Side-chain changes in a nanobody against a Rap1a immunity protein domain

The target was a Rap1a immunity protein domain-containing protein from Comamonadaceae: MKHPPTLTHLFKTTAWLLATTLCTAHAMSLRELQALSQSEPQGENYANYYLAGVMEGAMEAHLKDARHGARPTLCLSGRAPPPTMARRLLDAELQRHPDVYEADMPVQLVLTNALAASYPCK

The starting binder was a nanobody: EVQLVESGGGLVQAGGSLRLSCAASGFLLEDGHTTWYRQAPGKEREWVAAIGISDRIKYADSVKGRFTISRDNSKNTVYLQMNSLKPEDTAVYYCNVNIITTTLHMDEYWGQGTQVTVSS

Structure prediction before any mutation:
């Protein structure tokens, strides 16, 4: 059941929800993704689903920034990568740069860099 | 139309072998997460083996070393090779596949199941 928004409820609950959301809504780290992937039997499936969502979000954020005048760093040439590409891009980026990414770094950072590396603007 | 078709079940003596197949049409198994489950009479369904994208493989402890999961992408089929079968392996075996769609939904498919019976 949704919480109904009222003016007085909104003021107090917005402050509380923003605090709890910021505290609990951090990007999943590489360590956390690995732990999820190891849970049986569906953990890898859930990890891949998360990665697909992160890839979609990164592409949407990039397209939004480009429409508002930012210099593009990602060029898809009219083809969106399929959902399975997210795991492949992450794995390739980690292999390409084994000394760059620490376990506590957010998956979103790694995947954003992987997208830019795989779909450069020439 | 999407279909999963299991085959290869049957009656076998303890110590014998069977190879189960899960053949898909309507989507590619190489893009999915395939899990074999089994359910014996009066017991809860339990997972047996799984193969994901990029050939990531896992086995339940009760079958490690005896069962082998594999995928042949040219035939769009996942196999479960079951060796050194025991009466405790008697169950209906189900193929389950999860696919992430381009609209970021998780579609789940189940086969009809195939009976494996291991006699002592």
């Amino acid at each position: 059941m949704k919480h109904p928004p009222t003016l007085t409820h909104l003021f107090k609950t917005t402050a509380w929800l923003l605090a709890t959301t910021l505290c609990t809504a951090h990007a999943m780290s590489l360590r956390e993704l690995q732990a999820l992937s190891q849970s049986e039997p569906q953990g890898e499936n859930y990890a891949n689903y998360y990665l697909a969502g992160v890839m979609e979000g990164a592409m949407e954020a990039h397209l939004k920034d480009a429409r508002h005048g930012a210099r593009p760093t990602l060029c898809l040439s009219g083809r969106a990568p399929p959902p399975t590409m997210a795991r492949r891009l992450l794995d390739a980026e980690l292999q390409r740069h084994p000394d760059v990414y620490e376990a506590d770094m957010p998956v979103q950072l790694v995947l954003t860099n992987a997208l830019a590396a795989s779909y450069p603007c020439k | 139309e999407v279909q999963l078709v299991e085959s290869g079940g049957g009656l076998v003596q303890a110590g014998g072998s069977l190879r189960l197949s899960c053949a898909a049409s309507g989507f590619l198994l190489e893009d999915g997460h395939t899990t074999w489950y089994r359910q014996a009479p009066g017991k809860e369904r339990e997972w047996v083996a799984a193969i994901g994208i990029s050939d990531r493989i896992k086995y339940a402890d009760s079958v490690k070393g005896r069962f082998t999961i594999s995928r042949d992408n040219s035939k769009n089929t996942v196999y479960l090779q079951m060796n050194s079968l025991k009466p405790e392996d008697t169950a209906v075996y189900y193929c389950n596949v999860n696919i992430i769609t381009t609209t970021l939904h998780m579609d789940e498919y189940w086969g009809q199941g195939t009976q494996v019976t291991v006699s002592s």

The site was largely helical, with acidic target residues (E40, E44, D91), basic ones (R87, R88) and nonpolar surfaces (P41, Y49, P83). All three binding loops of the nanobody, CDR1 to CDR3, reached it. Numbering is sequential along each chain rather than by an antibody scheme. All structures and binding effects here were computed, not measured.

1. With I100L in CDR3, predicted affinity fell. The binder's isoleucine had rested against target N48, Y49 and P83. Leucine, equal in size but differently branched, lost N48, suggesting a poorer fit in this setting. The starting design remained the parent sequence.

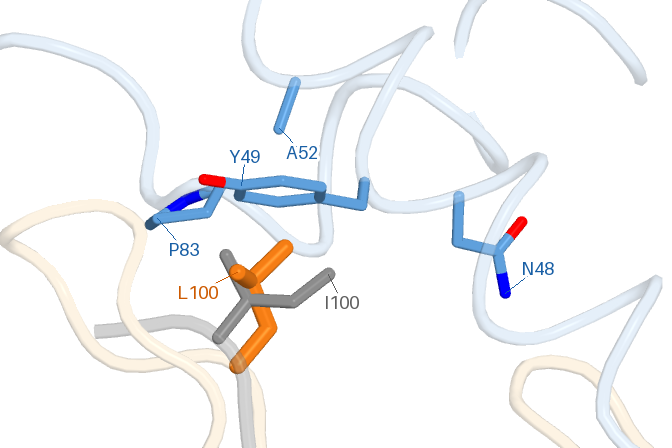
I100L beside target N48, Y49 and P83, with the old side chain gray, the new one orange and target residues blue. Each close-up shows one of several predicted models, with close polar atoms joined by dashes; only those that persist from model to model count as bonds in the text.

2. H33K in CDR1 was predicted to stabilize the complex. Lysine kept histidine's hydrogen bond to the target P41 backbone, traded contact with N45 for E44, and formed a salt bridge with E40. Charge pairing may have outweighed the hydrogen bonds that binder T35 and Y37 lost to target Q42. H33K entered the parent sequence.

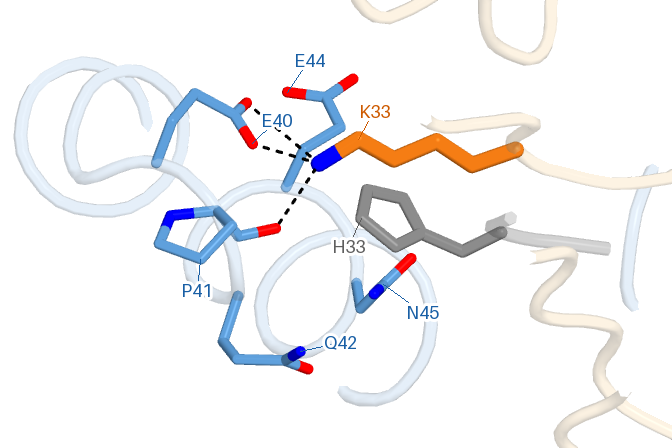
H33K beside target E40, P41, E44 and N45.

3. Under K33G/S54T/L104G, predicted binding was impaired. Glycine at binder position 33 gave up the salt bridge to target E40, threonine at 54 hydrogen-bonded to target E44 instead of D91, and glycine at 104 only grazed target Y49 and P83. Any of these could have been responsible, and none was kept.

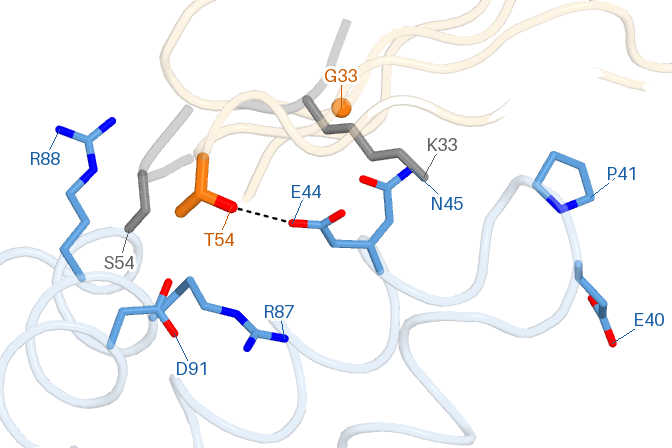
S54T and K33G among target E40, E44, N45 and D91.

4. With I53R/S54A/N98I, predicted affinity fell sharply, and the binder could not be placed reliably. Binder I53 had lain against target R87 and R88, which might repel another arginine. The other mutations removed polar groups where binder S54 and N98 had hydrogen-bonded to target D91 and N45.

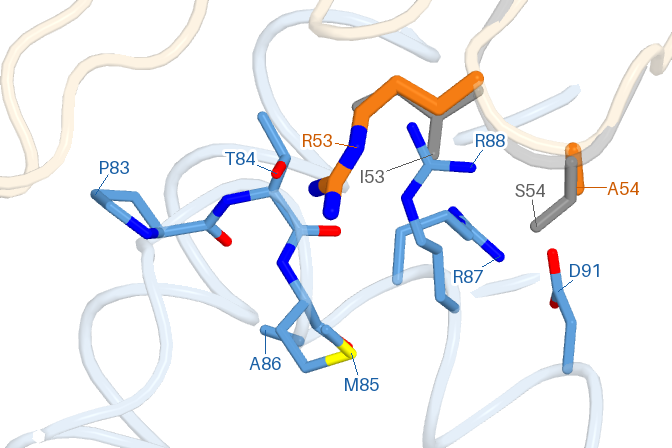
I53R and S54A laid onto the parent's pose, near target T84, R87, R88 and D91.

5. E30W/M106R greatly destabilized the modelled complex, leaving no trustworthy pose. Binder E30 had bonded to target R88 through its backbone, while binder M106 had nestled against target N45 and Y49. Tryptophan's bulk or a charge replacing nonpolar methionine could have interfered.

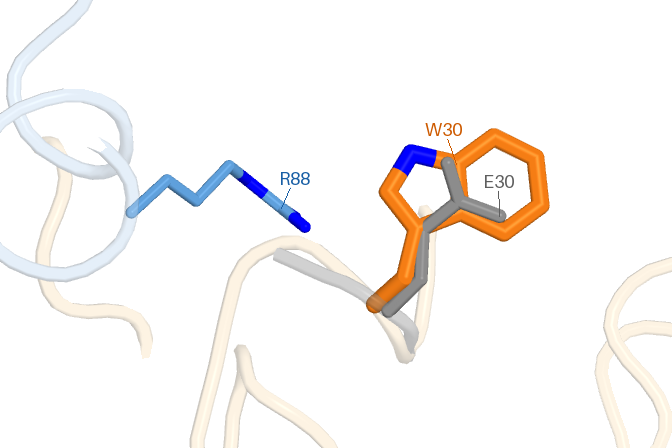
E30W laid onto the parent's pose, near target R88.

6. Under D31N/K33Q/S54N, predicted binding improved. Binder N31 still touched target T84, and binder Q33 kept the bond to target P41 while adding contact with N45. Binder N54 retained serine's hydrogen bond to target D91 and also reached R88. Salt bridges from binder positions 31, 33 and 58 disappeared, so neutral amides apparently served well, though no single mutation could be credited. All three joined the parent sequence.

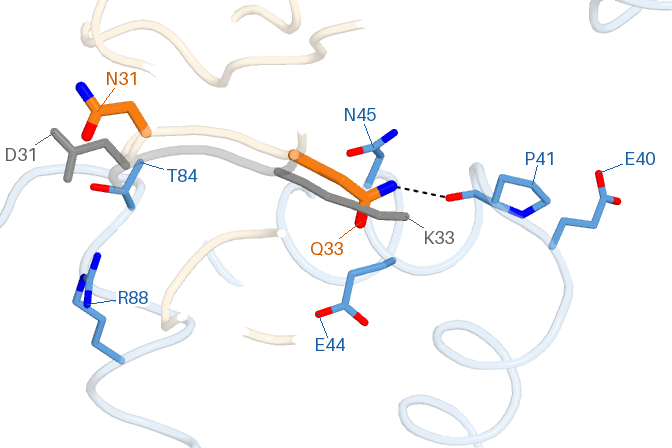
K33Q and D31N among target P41, E44, N45, T84 and R88.

7. With Q33K/R56W/L104F, computed affinity dropped steeply, and no dependable pose emerged. Tryptophan could not reproduce the salt bridges from binder R56 to target E44 and D91, and phenylalanine may have crowded target A52 and P83. Lysine had been accommodated at binder position 33 before, making it a less likely cause.

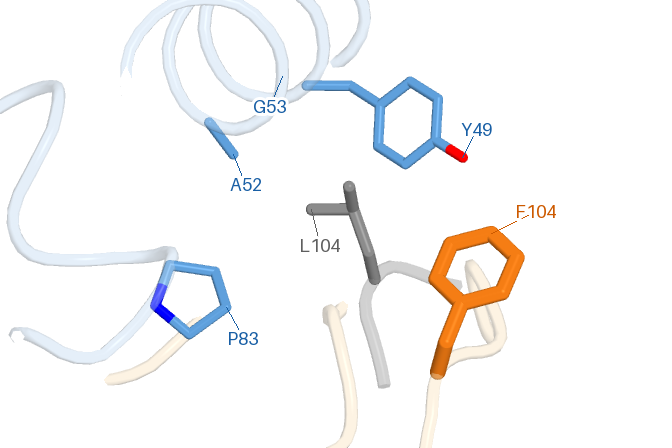
L104F laid onto the parent's pose, near target Y49, A52 and P83.

8. I53F/T102P/E108I was predicted to destabilize the complex severely, and the binder's placement became uncertain. Binder I53 had fitted among target N48, T84, R87 and R88, whereas binder T102 and E108 had scarcely met the target. The ring may have been too large, although proline could also have distorted CDR3.

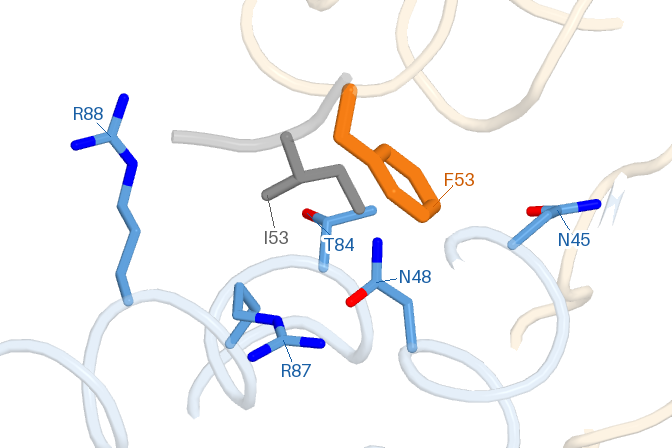
I53F beside target N48, T84, R87 and R88.

9. Under R56G in CDR2, predicted binding was badly impaired. The binder's arginine had paired with target E44 and D91 despite lying near positively charged R87. Glycine made no lasting contact, and binder I53 also lost target R87 and R88, suggesting that the arginine helped seat the loop.

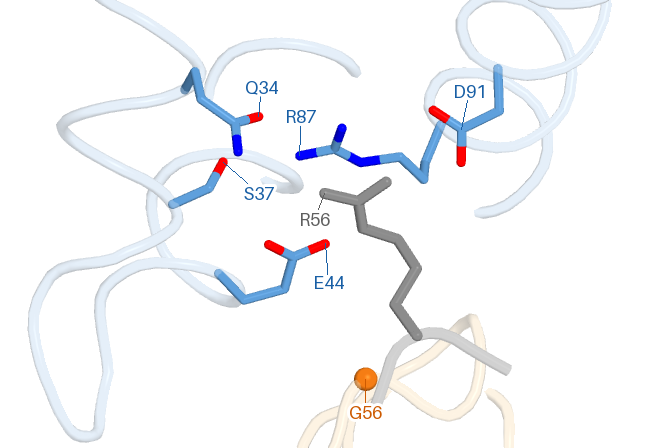
R56G beside target E44, R87 and D91.

10. With N54T, predicted affinity fell sharply. Threonine lay against target R87 and R88 but lacked asparagine's hydrogen bond to D91. Polarity alone was apparently insufficient: the branched side chain may have held its hydroxyl in the wrong direction.

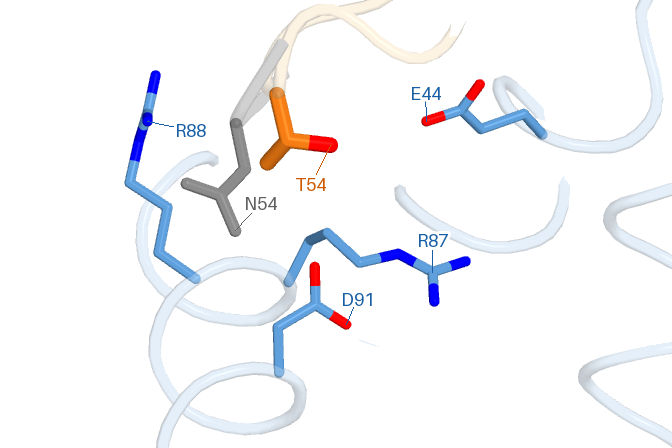
N54T beside target R87, R88 and D91.

11. R56H/N98K strongly destabilized the modelled complex. Histidine still reached target E44 and D91, but through hydrogen bonds instead of salt bridges, as expected of a mostly neutral ring. Lysine stayed against target N45 and added a bond to Q42. Lost charge pairing was a plausible cause, though the lysine could have contributed.

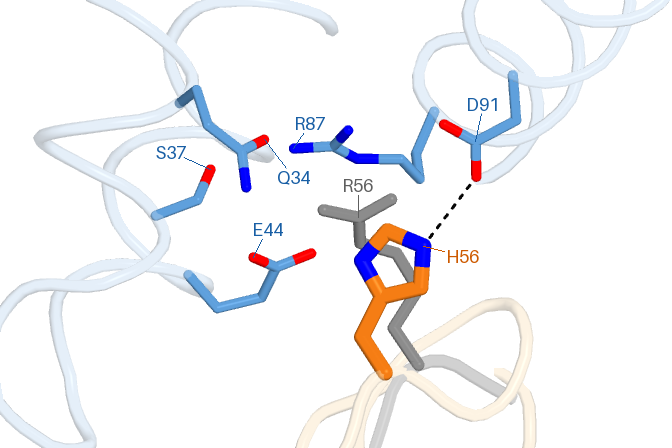
R56H beside target E44, R87 and D91.

12. Under T35S/N98T/L104A, predicted binding was impaired. Serine lost the binder's light touch on target P41, while threonine at 98 gained a hydrogen bond to target N45. Alanine kept the backbone bond to target Y49 but lost leucine's contact with A52 and P83. Reduced nonpolar contact may have outweighed the new bonds.

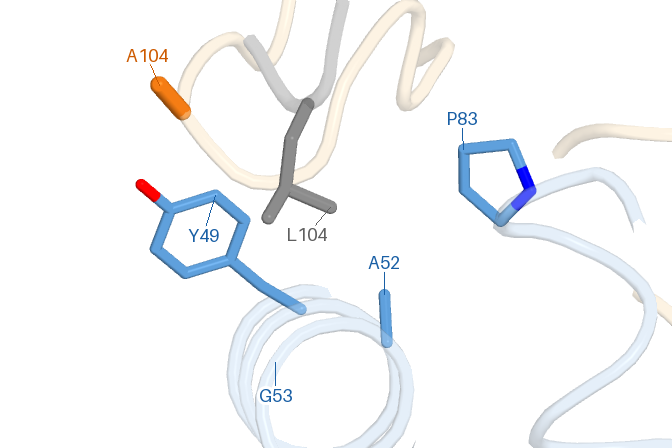
L104A beside target Y49, A52 and P83.

13. With L104H/E108N, predicted affinity stayed about where it was. Histidine kept the backbone bond to target Y49 but lost A52 and P83, while binder T103 picked up target A52 and E56, perhaps compensating. Binder position 108 lost only a glancing contact with target Q42. The parent sequence was retained.

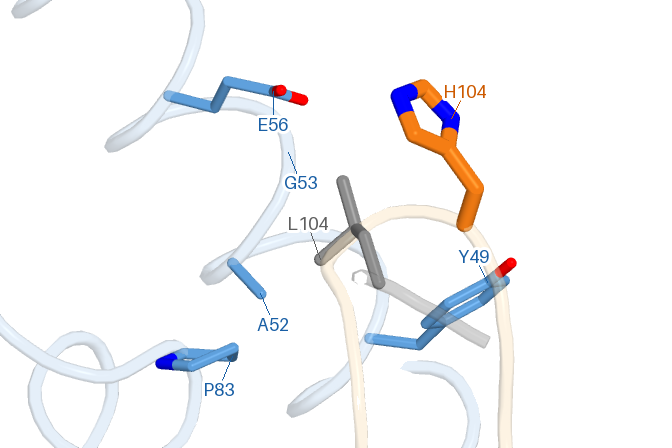
L104H beside target Y49, A52, E56 and P83.

14. N54R/I100D was predicted to destabilize the complex greatly, and gave no reliable pose. In the parent's arrangement, arginine would have brought positive charge near target R88, and aspartate would have put a carboxylate against the rings of target Y49 and P83. Either could have been costly.

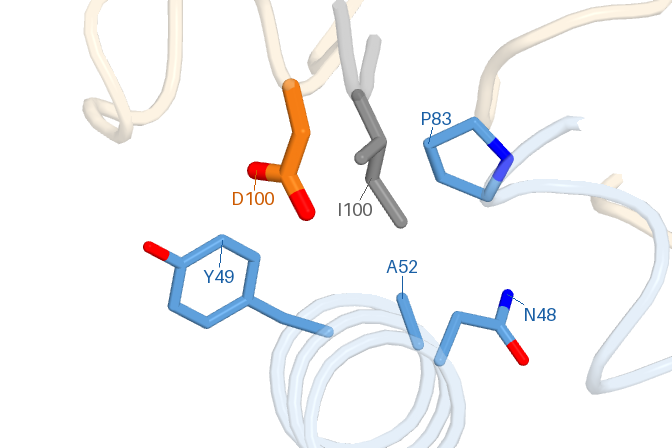
I100D laid onto the parent's pose, near target N48, Y49 and P83.

15. Under T35V/I100L, predicted binding improved. Valine, with a methyl in place of threonine's hydroxyl, settled against the target P41 ring. Leucine kept target Y49 and P83 and exchanged N48 for T84, while binder Q33 gained a hydrogen bond to target N45. I100L alone had been unfavorable, which hinted at a benefit from valine, but the parent sequence had since changed. Both mutations were carried forward.

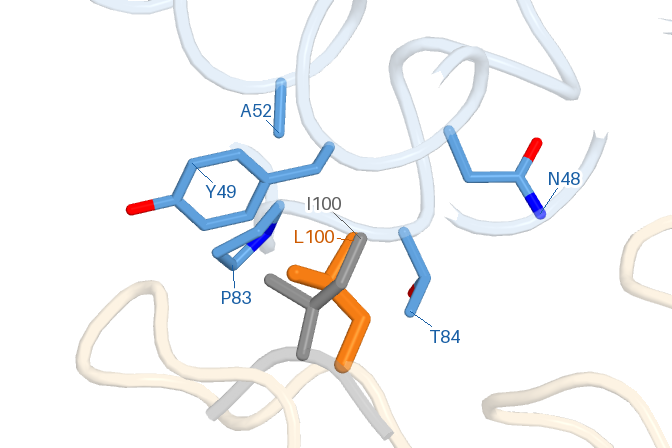
I100L beside target N48, Y49, P83 and T84.

16. With N31E/N54L, computed affinity fell. Glutamate only brushed target T84, where asparagine had made firmer contact. Leucine lay against target R87, R88 and D91, but its side chain could not hydrogen-bond. As with N54T, losing the bond to target D91 may have mattered, though here the mutations were not separated.

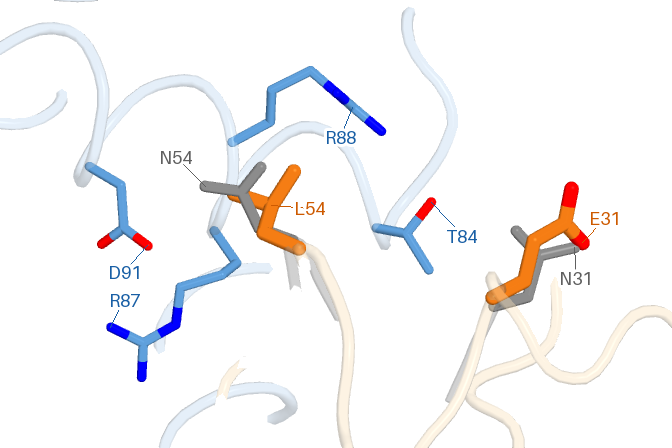
N54L and N31E among target T84, R87, R88 and D91.

17. R56K destabilized the modelled complex. Lysine kept the salt bridge to target D91 but lost E44, and remained close to the like charge of R87. Arginine's broad, forked tip therefore seemed to span the acidic residues in a way that positive charge alone did not ensure.

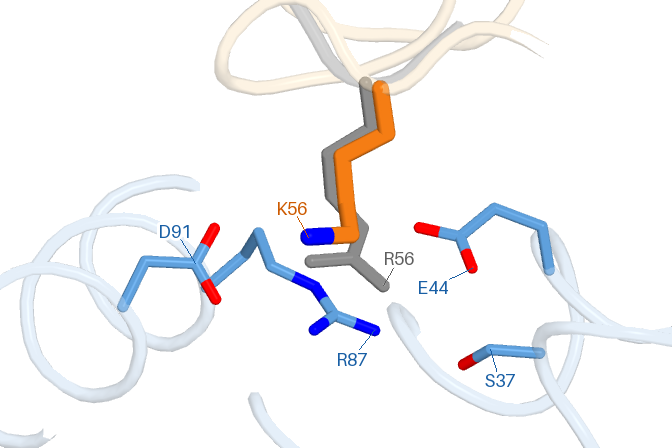
R56K beside target E44, R87 and D91.

18. Under I53F, predicted binding was severely impaired, with no credible pose. This mutation was thus damaging without its earlier companions, T102P and E108I. The space that isoleucine filled among target N48, T84, R87 and R88 probably could not accept a rigid aromatic ring.

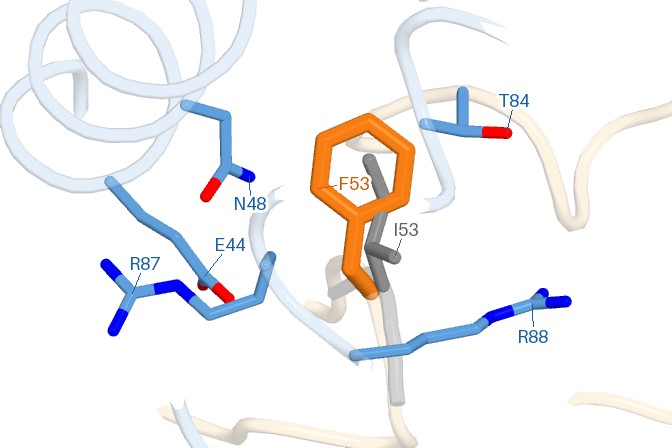
I53F among target E44, N48, T84, R87 and R88.

The best design was variant 15, which carried D31N/H33Q/T35V/S54N/I100L relative to the start and was predicted to bind far better, with a confidently modelled interface: EVQLVESGGGLVQAGGSLRLSCAASGFLLENGQTVWYRQAPGKEREWVAAIGINDRIKYADSVKGRFTISRDNSKNTVYLQMNSLKPEDTAVYYCNVNILTTTLHMDEYWGQGTQVTVSS

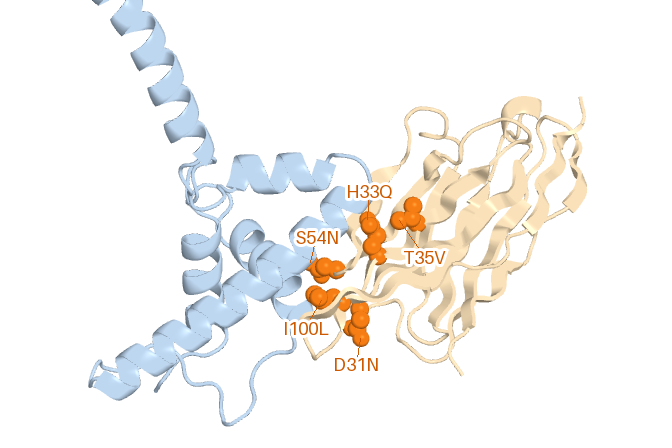
The final complex, with the target pale blue, the binder pale orange and side chains that differ from the start as orange spheres.

The predictions favored a closely fitted CDR2, where single mutations gave the clearest evidence. They called for arginine at binder position 56 to span target E44 and D91, a small hydrogen-bond donor such as asparagine at 54 to reach target D91, and a compact aliphatic residue, isoleucine, at 53.

Elsewhere, mostly on the evidence of combined mutations, they favored neutral amides at binder positions 31 and 33, valine at 35 against target P41, and nonpolar binder L100, L104 and M106 around target Y49 and P83. Binder position 104 had some latitude, since histidine was tolerated alongside E108N.

The predictions argued against replacing binder R56, losing the hydrogen bond from position 54, or enlarging position 53. More tentatively, they disfavored charges at binder positions 100 and 106 and very small residues at 104.